# Design review: a nanobody against a Pseudanabaena EF hand protein

The target was an EF hand repeat-containing protein from Pseudanabaena, possibly a single domain of it.

Target sequence: MGLESADKGVLMAEFKELDKDGSGYLSRDELKYALTRLYENIDLKLTDADIQSLLNQADKNKDGKIQIEEFMTLI

Starting nanobody, numbered sequentially along the chain: QVQLVESGGGLVQAGDSLRLSCAASGRTDSILKMGWFRQAPGKERERVASILSFDDPTDYADSVKGRFTISRDNAKRTLYLQMNTLKPEDTAVYYCAAAEYFSLLYWGQGTQVTVSS

In silico complex, binder last:
């Protein structure tokens, strides 16, 4: 079992639920919401600064749209 | 799997400095965040410092701010904790931790730091 693979699959499913129109993109707010929810309950949780850093890296052209597949390769 | 191995602990005097290392091996490319924790005898394990793997946002426990510095060497897959101005209260087993998303944590076996007065 690849724990890494299973975890990425769950995250992808969450992103697909947020991407209601199937565009393959999330807004910065949608990605922030998902990351905040998914990491809120661990000892080594993501801080607000961490989330902003991830959003900034994911939204390279600063257009407010994050391509789901590209974000999944970032993490 | 990710394996974490701490080193650099030891017995030092109050006021001394010590640098801890944590070597990461295995499938390390999915680690999102790393950190240092410590546990003194009879106490709960506490977070000491953490760092995000992409940019360098760091977070520190109040008790170590200004004295400890967390850093990474990505080429060596190594996490560091520089501990300056050590106090007897810093005596503990120090653990390296790494997080993948969804709360999956990997832990090292720990390295003992003992600070005598």
């Amino acid at each position: 079992m690849g724990l890494e693979s299973a975890d990425k699959g769950v995250l992808m499913a969450e992103f697909k639920e947020l991407d209601k129109d199937g565009s393959g993109y999330l807004s910065r707010d949608e990605l922030k919401y998902a990351l905040t929810r998914l990491y809120e309950n661990i000892d080594l949780k993501l801080t607000d600064a961490d989330i902003q850093s991830l959003l900034n890296q994911a939204d390279k052209n600063k257009d407010g749209k994050i391509q789901i597949e590209e974000f999944m390769t970032l993490i | 799997q990710v394996q974490l191995v701490e080193s650099g602990g030891g017995l030092v005097q109050a006021g001394d400095s010590l640098r801890l290392s944590c070597a990461a091996s295995g499938r390390t490319d999915s680690i999102l965040k790393m950190g240092w924790f410590r546990q003194a005898p009879g106490k709960e394990r506490e977070r000491v410092a953490s760092i995000l793997s992409f940019d360098d946002p760091t977070d520190y426990a109040d008790s170590v701010k200004g004295r400890f510095t967390i850093s990474r060497d990505n080429a060596k897959r190594t996490l560091y904790l520089q501990m300056n101005t050590l106090k007897p209260e810093d005596t503990a087993v120090y653990y390296c931790a790494a997080a993948e998303y969804f709360s999956l944590l990997y832990w090292g076996q720990g390295t003992q730091v003992t600070v005598s007065s």

All structures and binding outcomes here were predicted by computation, and none was measured.

## G35Q + P57Y + Y101L

In the starting binder, G35 in CDR1 grazed target L44, and P57 in CDR2 rested on target A49. Y101 in CDR3 lay against target K8 and hydrogen-bonded through its backbone to target Y39.

The variant was predicted to lose affinity, so the starting sequence remained the working design. No reliable binding arrangement emerged to show which mutation was responsible.

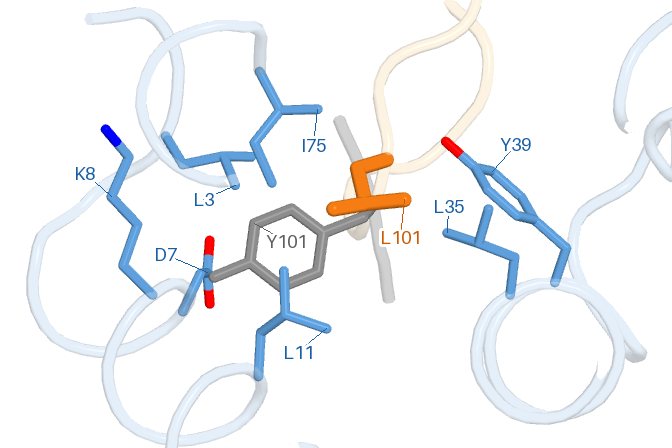
Y101L near target K8, L11 and Y39, with the old side chain gray, the new one orange and target residues blue. The close-ups each come from a single predicted structure, whose polar contacts are dashed; only those that persist from model to model count as bonds in the text.

## K33R + G35W + Y101E + S103G

G35 and Y101 changed again, along with S103, which brushed target L38 and I42, and K33. That CDR1 lysine touched target L44, hydrogen-bonded to the target K45 backbone and formed a salt bridge with target D50.

Predicted binding deteriorated, and the mutations were dropped. The complex was uncertain, but arginine may have reproduced lysine's charge without its fit.

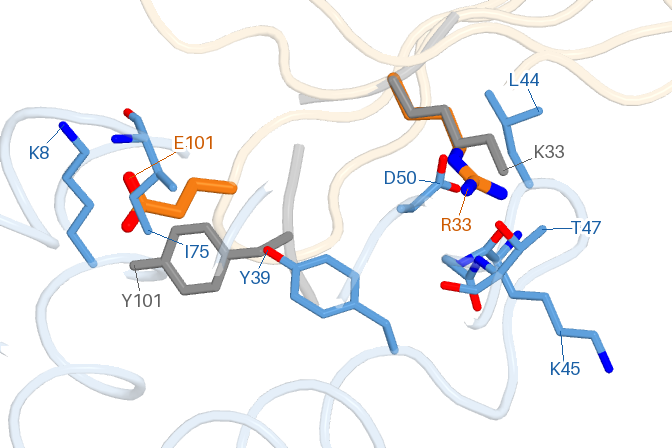
K33R + Y101E, overlaid on the earlier pose, with target Y39, L44, K45 and D50.

## S30R + L52N + Y101I

Binder S30 had only skimmed target E4, while L52 in CDR2 lay against target D50 and Y101 met target K8 and Y39.

The combination seemed unfavorable to modelled binding and was set aside. It could not be placed dependably, so any cost of a polar residue at 52 or a missing ring at 101 remained conjecture.

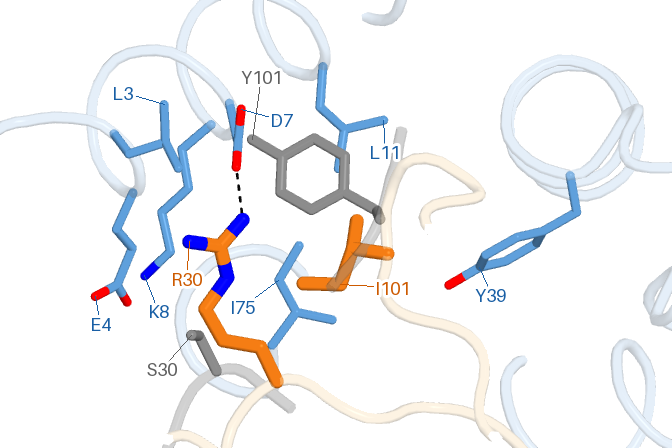
Y101I + S30R beside target E4, K8 and Y39.

## D55G + Y101W + F102S

Binder D55 in CDR2 had hydrogen-bonded to target S53. In CDR3, Y101 had leaned on target K8, and F102 on target D7 and L11.

This variant was predicted to bind more tightly and became the working design. W101 kept the backbone hydrogen bond to target Y39 and nestled among target Y39, L54, F71 and I75. G55 and S102 made only glancing contacts, while binder P57 gained target D50 and binder S103 gained target Y39. The larger indole plausibly filled a hydrophobic hollow well enough to offset the contacts given up, though its contribution was not isolated.

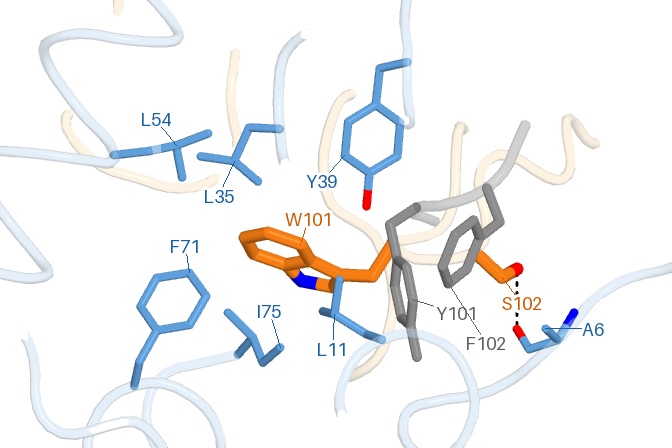
Y101W + F102S among target L11, Y39, L54, F71 and I75.

## K33A + W101Y + S102T

These mutations removed the binder lysine paired with target D50, returned W101 to tyrosine and added a methyl group to S102, which lay loosely by target D7.

With them, binding was expected to be much poorer, and none was kept. There was no trustworthy pose, but losing a salt bridge while shrinking the ring could have weakened two anchors at once.

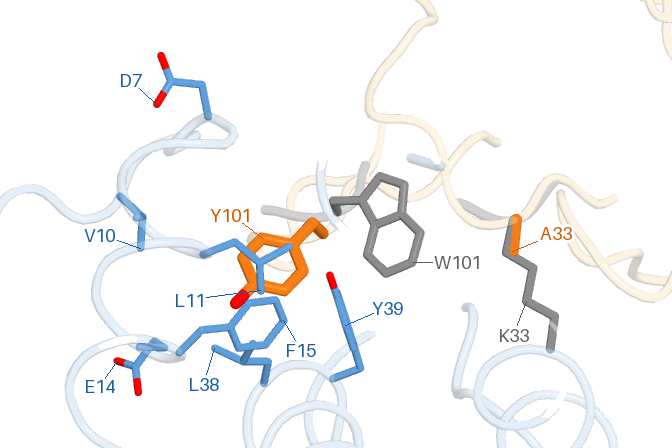
W101Y + K33A, superimposed on the earlier pose, with target L11, F15 and Y39.

## L52F + W101L + L104Y

Binder L52 had contacted target D50 and L54, and W101 had occupied the hollow by target Y39. L104 had no consistent partner.

The variant was a far weaker predicted hit than the working design and was discarded. Its contacts were unresolved. Leucine may have been too small at 101, or phenylalanine too bulky at 52.

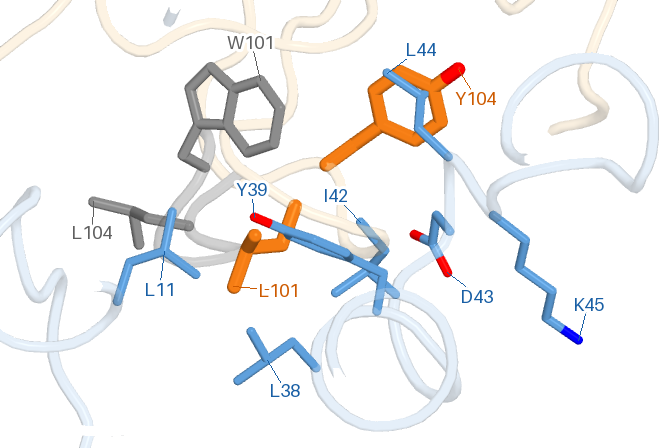
W101L + L104Y, laid onto the earlier pose, with target L38, Y39, I42 and L44.

## A99L + S103A

Both mutations fell in CDR3, where A99 had touched target L44 and S103 had touched target Y39.

The variant gained predicted affinity, and both were carried forward. L99 reached target Y39 as well as L44, while A103 kept serine's contact. The longer leucine probably covered more of this nonpolar surface, although removing the hydroxyl at 103 may also have helped.

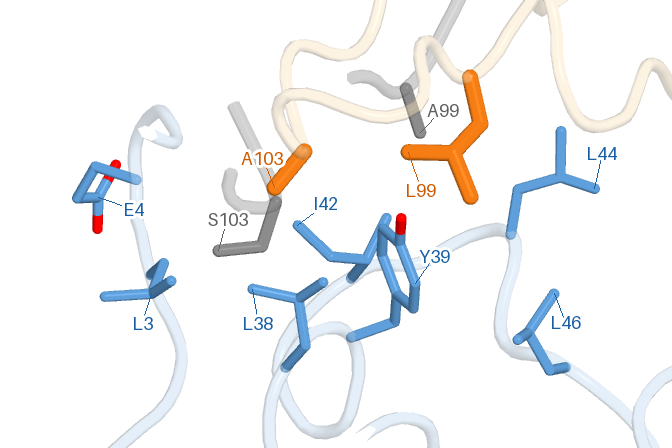
S103A + A99L against target L38, Y39, I42 and L44.

## L52K + G55N + P57N

Within CDR2, L52 had sat against target D50 and L54, and P57 against target A49, D50 and S53. G55 made no lasting contact.

Computed binding deteriorated sharply, leaving the working design unchanged. No convincing complex formed. Although lysine could in principle pair with target D50, nonpolar packing on this helix may have mattered more.

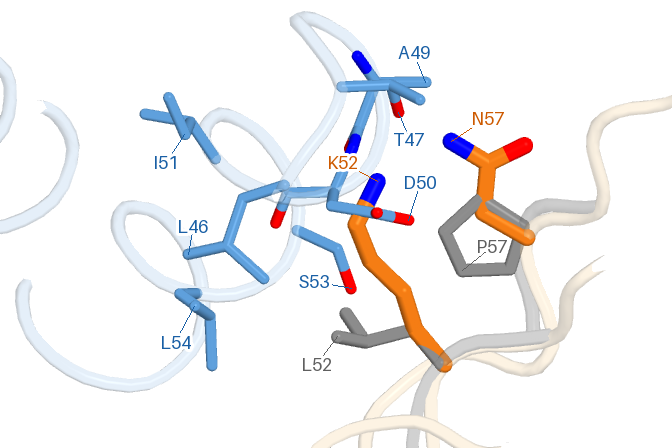
L52K + P57N, overlaid on the earlier pose, with target A49, D50, S53 and L54.

## D29S + L32A + F54T + P57I

In CDR1, D29 had no regular partner, and L32 met target Y39, L46 and L54. In CDR2, F54 lay on target L54 and Q57, and P57 on target A49, D50 and S53.

The set appeared favorable to predicted binding and entered the working design. I57 retained target A49 and S53, T54 made only light contacts, and S29 and A32 made no steady ones. Elsewhere, binder S30 gained a hydrogen bond to target D7, and K33 reached target L46. Trimming two large side chains may have let the loops settle differently, since the mutated residues' own contacts did not explain the gain.

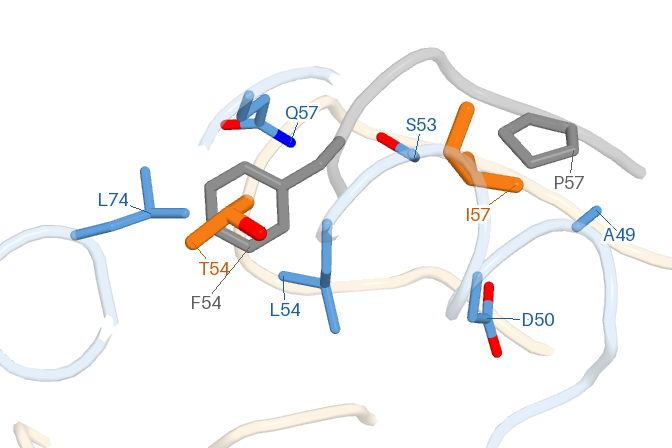
F54T + P57I along target A49, S53, L54 and Q57.

## M34V + S102G + L105T

Binder M34 in CDR1 had grazed target L44. In CDR3, S102 had rested on target D7 with a hydrogen bond between their backbones, and L105 had covered target I42 and L44.

The variant was modelled as binding more loosely and was not retained. V34 still grazed target L44, but G102 and T105 only brushed target D7 and I42, respectively, and K33 lost target L46. The smaller side chains probably gave up more than was recovered by new packing of W101 on target Y39 and W107 on target D43.

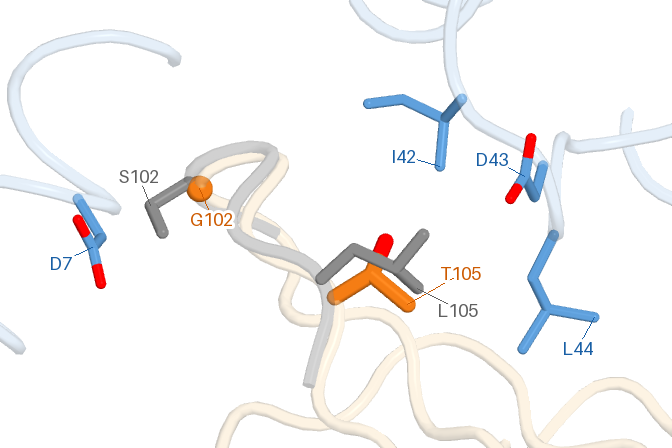
L105T + S102G with target D7, I42, D43 and L44.

## G35V + L52M + S102H + A103V

Binder G35 had been close to target L44, and L52 had touched target D50 and L54. S102 and A103 had sat against target D7 and Y39, respectively.

Binding was expected to be much poorer with these mutations, so the working design stood. No pose was credible, though enlarging three small residues could have crowded the interface.

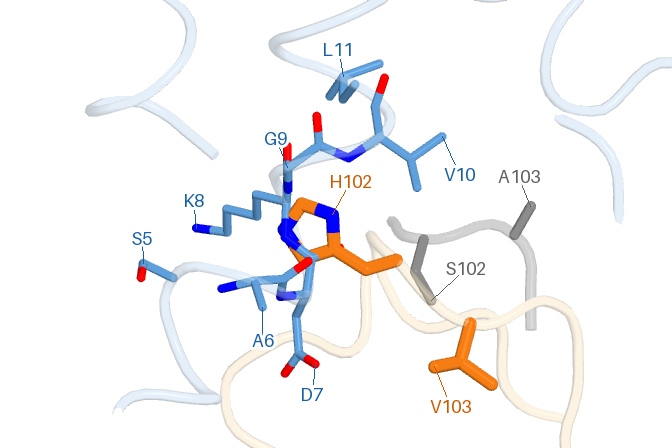
S102H + A103V, superimposed on the earlier pose, with target A6, D7, V10 and L11.

## R27Y + L99E + W101N

R27 in CDR1 had touched target L3 and formed a salt bridge with target D7. Binder L99 had covered target Y39, I42 and L44, while W101 packed among target K8, L11, L54 and I75.

This was a much weaker computed hit and went no further. Its placement was uncertain, but polar side chains probably suited neither hydrophobic patch.

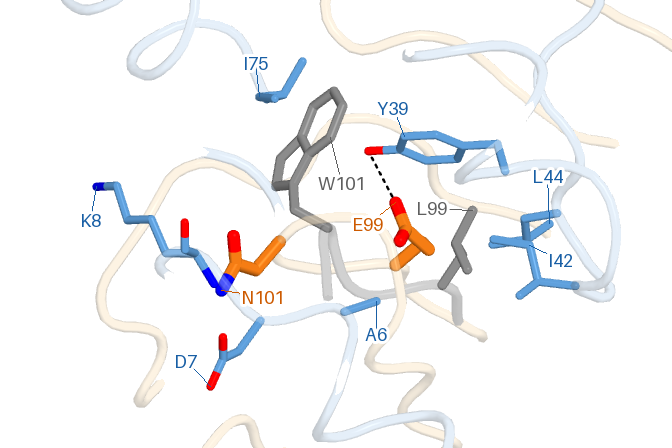
W101N + L99E near target Y39, I42, L44 and I75.

## R27F + S30A + L52V + L99I

Binder R27 and S30 had both made polar contacts with target D7. L52 had spanned target D50 and L54, and L99 target Y39, I42 and L44.

The variant lost a great deal of predicted affinity and was rejected. F27 and A30 no longer held target D7, and V52 kept only target D50. I99 exchanged target Y39 for L46, and binder L105 lost target I42. New contacts, including a hydrogen bond from T54 to target S53, apparently could not make up for the lost polar bonds and altered packing.

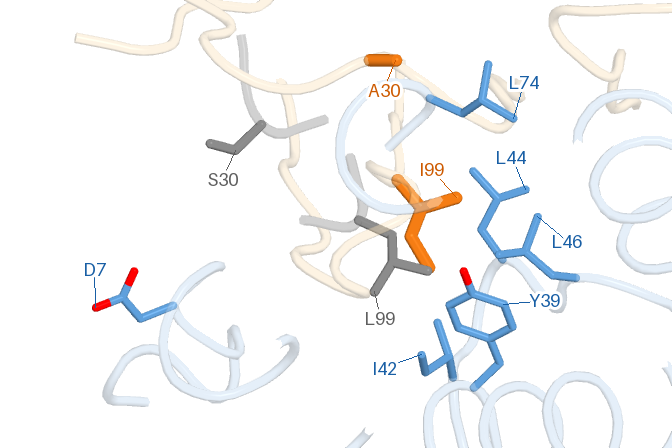
L99I + S30A with target D7, Y39, L44 and L46.

## R27H + L52R + E100T

Binder R27 had paired with target D7, while E100 in CDR3 held a like charge near that same aspartate. L52 had rested on target D50 and L54.

Modelled binding deteriorated greatly, and nothing was carried forward. With no dependable structure, the effect of removing the acid could not be separated from the likely costs at 27 and 52.

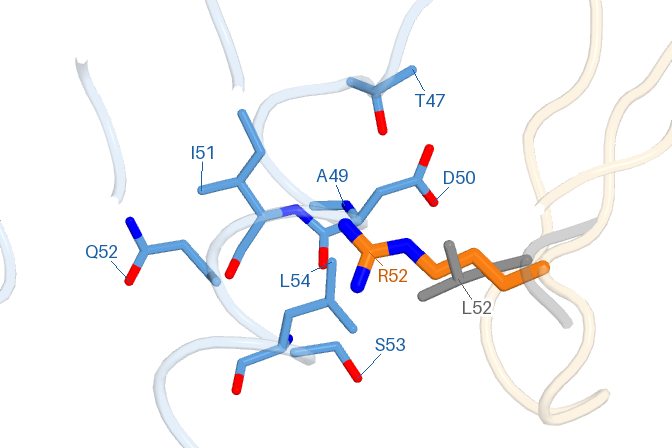
L52R, laid onto the earlier pose, beside target D50, S53 and L54.

## T54L + A97P + L99Y

Binder T54 had skimmed target S53, L54, Q57 and L74. A97, at the base of CDR3, had just reached target L44, and L99 had covered target Y39, I42 and L44.

Together the mutations seemed strongly unfavorable to predicted binding and were dropped. The geometry was unresolved. Proline might have distorted the loop's base, or tyrosine overfilled the space at 99.

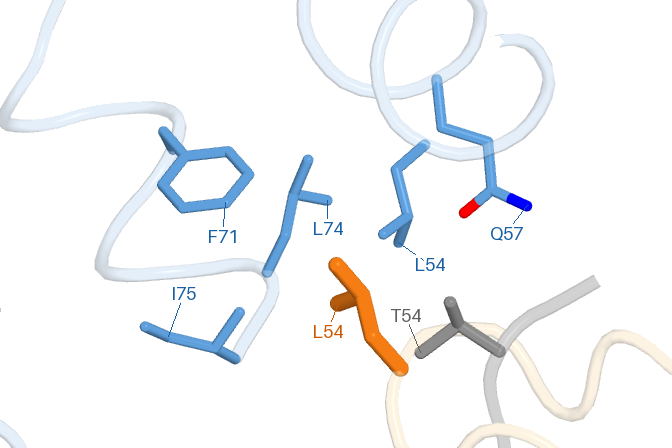
Binder T54L near target L54, Q57, L74 and I75.

## D56G + E100R + L104T

Neither D56 in CDR2 nor L104 in CDR3 had a steady target contact. Binder E100 had placed its negative charge close to target D7.

The variant was predicted to bind more tightly and became the working design. R100 formed a salt bridge with target D7, while G56 and T104 stayed unengaged. In CDR1, R27 gained a salt bridge with target E4, and S29 and S30 hydrogen-bonded to the backbones of target G2 and E4, respectively. Turning repulsion into attraction was the likeliest explanation, though the other mutations may have contributed.

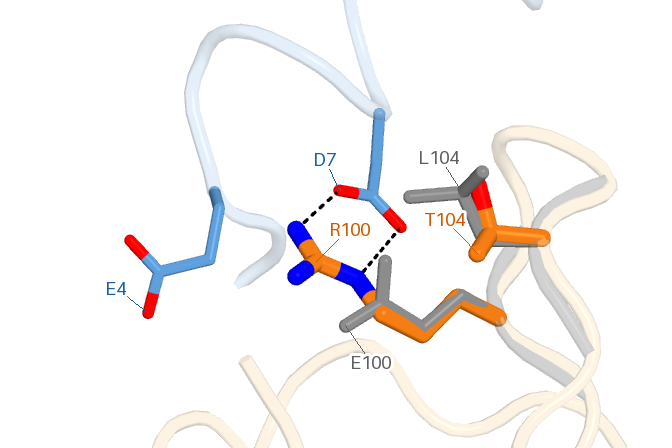
E100R + L104T with target E4 and D7.

## S29D + L99A + W101Y

Three binder positions reverted to their starting residues. S29 had hydrogen-bonded to target G2 and E4, and L99 had covered target Y39, I42 and L44. W101 had lain among target L3, D7, L11, Y39, L54 and I75.

Binding was expected to be far poorer, and the reversions were not kept. D29 disengaged, A99 touched only target Y39, and Y101 retained only target L54 and I75. Reduced packing and an acid returned to an acidic neighborhood probably outweighed a new salt bridge from R100 to target E4.

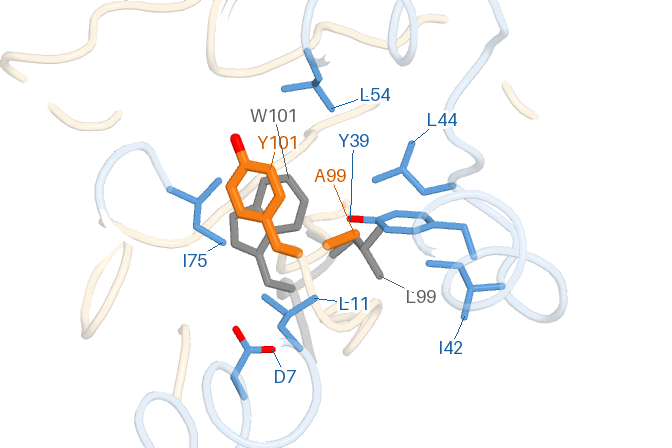
W101Y + L99A among target L11, Y39, L44, L54 and I75.

## L52F + R100D + W101E

Binder L52 had met target D50 and L54, R100 had paired with target D7, and W101 had filled the hydrophobic hollow.

The variant was a far weaker predicted hit, so the working design was retained. No reliable complex was obtained, but two new acids would plausibly repel target D7 while leaving the hollow without a nonpolar partner.

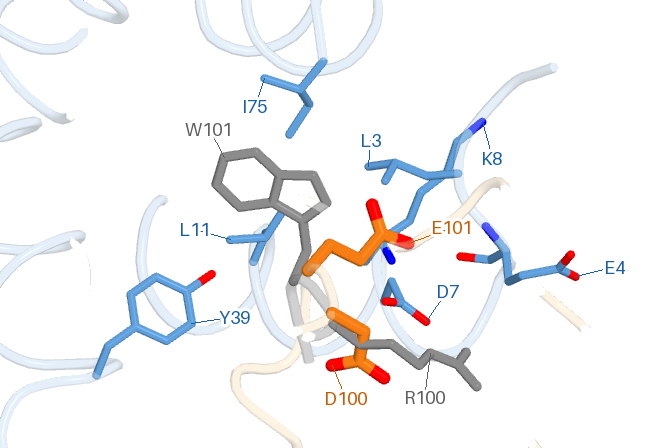
W101E + R100D, overlaid on the earlier pose, with target E4, D7, L11 and Y39.

## T54G + I57Y + S102V

Binder T54 had lightly touched the surface around target L54, and I57 had rested on target A49 and S53. S102 had contacted target D7 and V10, with a backbone hydrogen bond to the former.

The variant lost substantial predicted affinity and was set aside. G54 had no steady contact, and Y57 kept only target A49. V102 preserved its packing, but both it and W101 lost their backbone hydrogen bonds to target D7, and binder S30 released target E4 and D7. The branched valine may have disturbed this network, though the CDR2 mutations could also have shifted the binder.

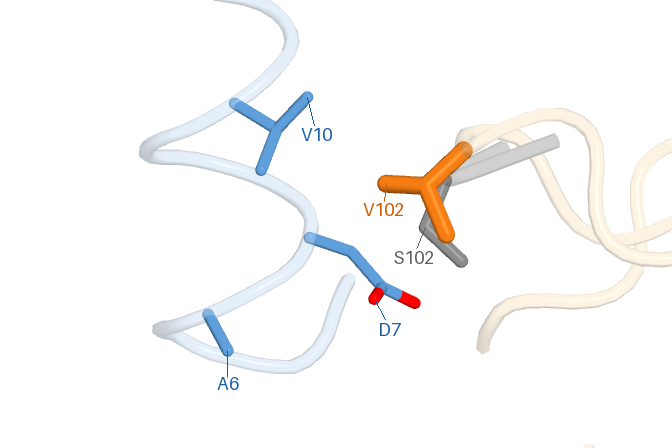
S102V beside target A6, D7 and V10.

## The resulting design and what the target favors

The best design combined D29S + L32A + F54T + D55G + D56G + P57I + A99L + E100R + Y101W + F102S + S103A + L104T. It was predicted to bind far better than the start, with a confidently modelled interface.

Final sequence: QVQLVESGGGLVQAGDSLRLSCAASGRTSSIAKMGWFRQAPGKERERVASILSTGGITDYADSVKGRFTISRDNAKRTLYLQMNTLKPEDTAVYYCAALRWSATLYWGQGTQVTVSS

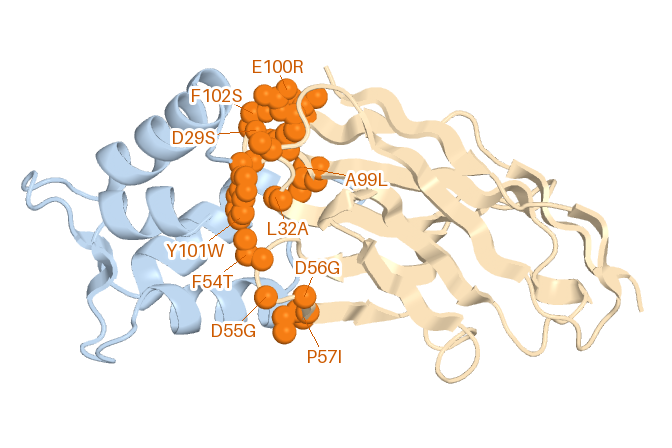
The whole final complex, with the target pale blue, the binder pale orange and side chains that differ from the start as orange spheres.

Every variant carried several mutations, so preferences at single positions are inferences. The predictions favored a hydrophobic center in CDR3: tryptophan at 101 among target L11, Y39, L54 and I75, and leucines at 99 and 105 over target I42 and L44, with framework F37 also on target L44. Small neighbors, serine at 102 and alanine at 103, suited that arrangement.

Around this center, they favored positive and hydrogen-bonding partners for the target's acids. Binder R27, R100, K33 and framework R45 paired with target E4, D7, D50 and D43, respectively, while serines at 29 and 30 held the target's N-terminal backbone. In CDR2, L52 and I57 supplied medium-sized nonpolar side chains for the helix bearing target D50.

The predictions argued against acids at binder positions 29 and 100, smaller or polar residues at 99 and 101, and added bulk at 35 and 102. They also favored leaving binder R27, K33 and L52 alone, since every variant that replaced one of them fared worse.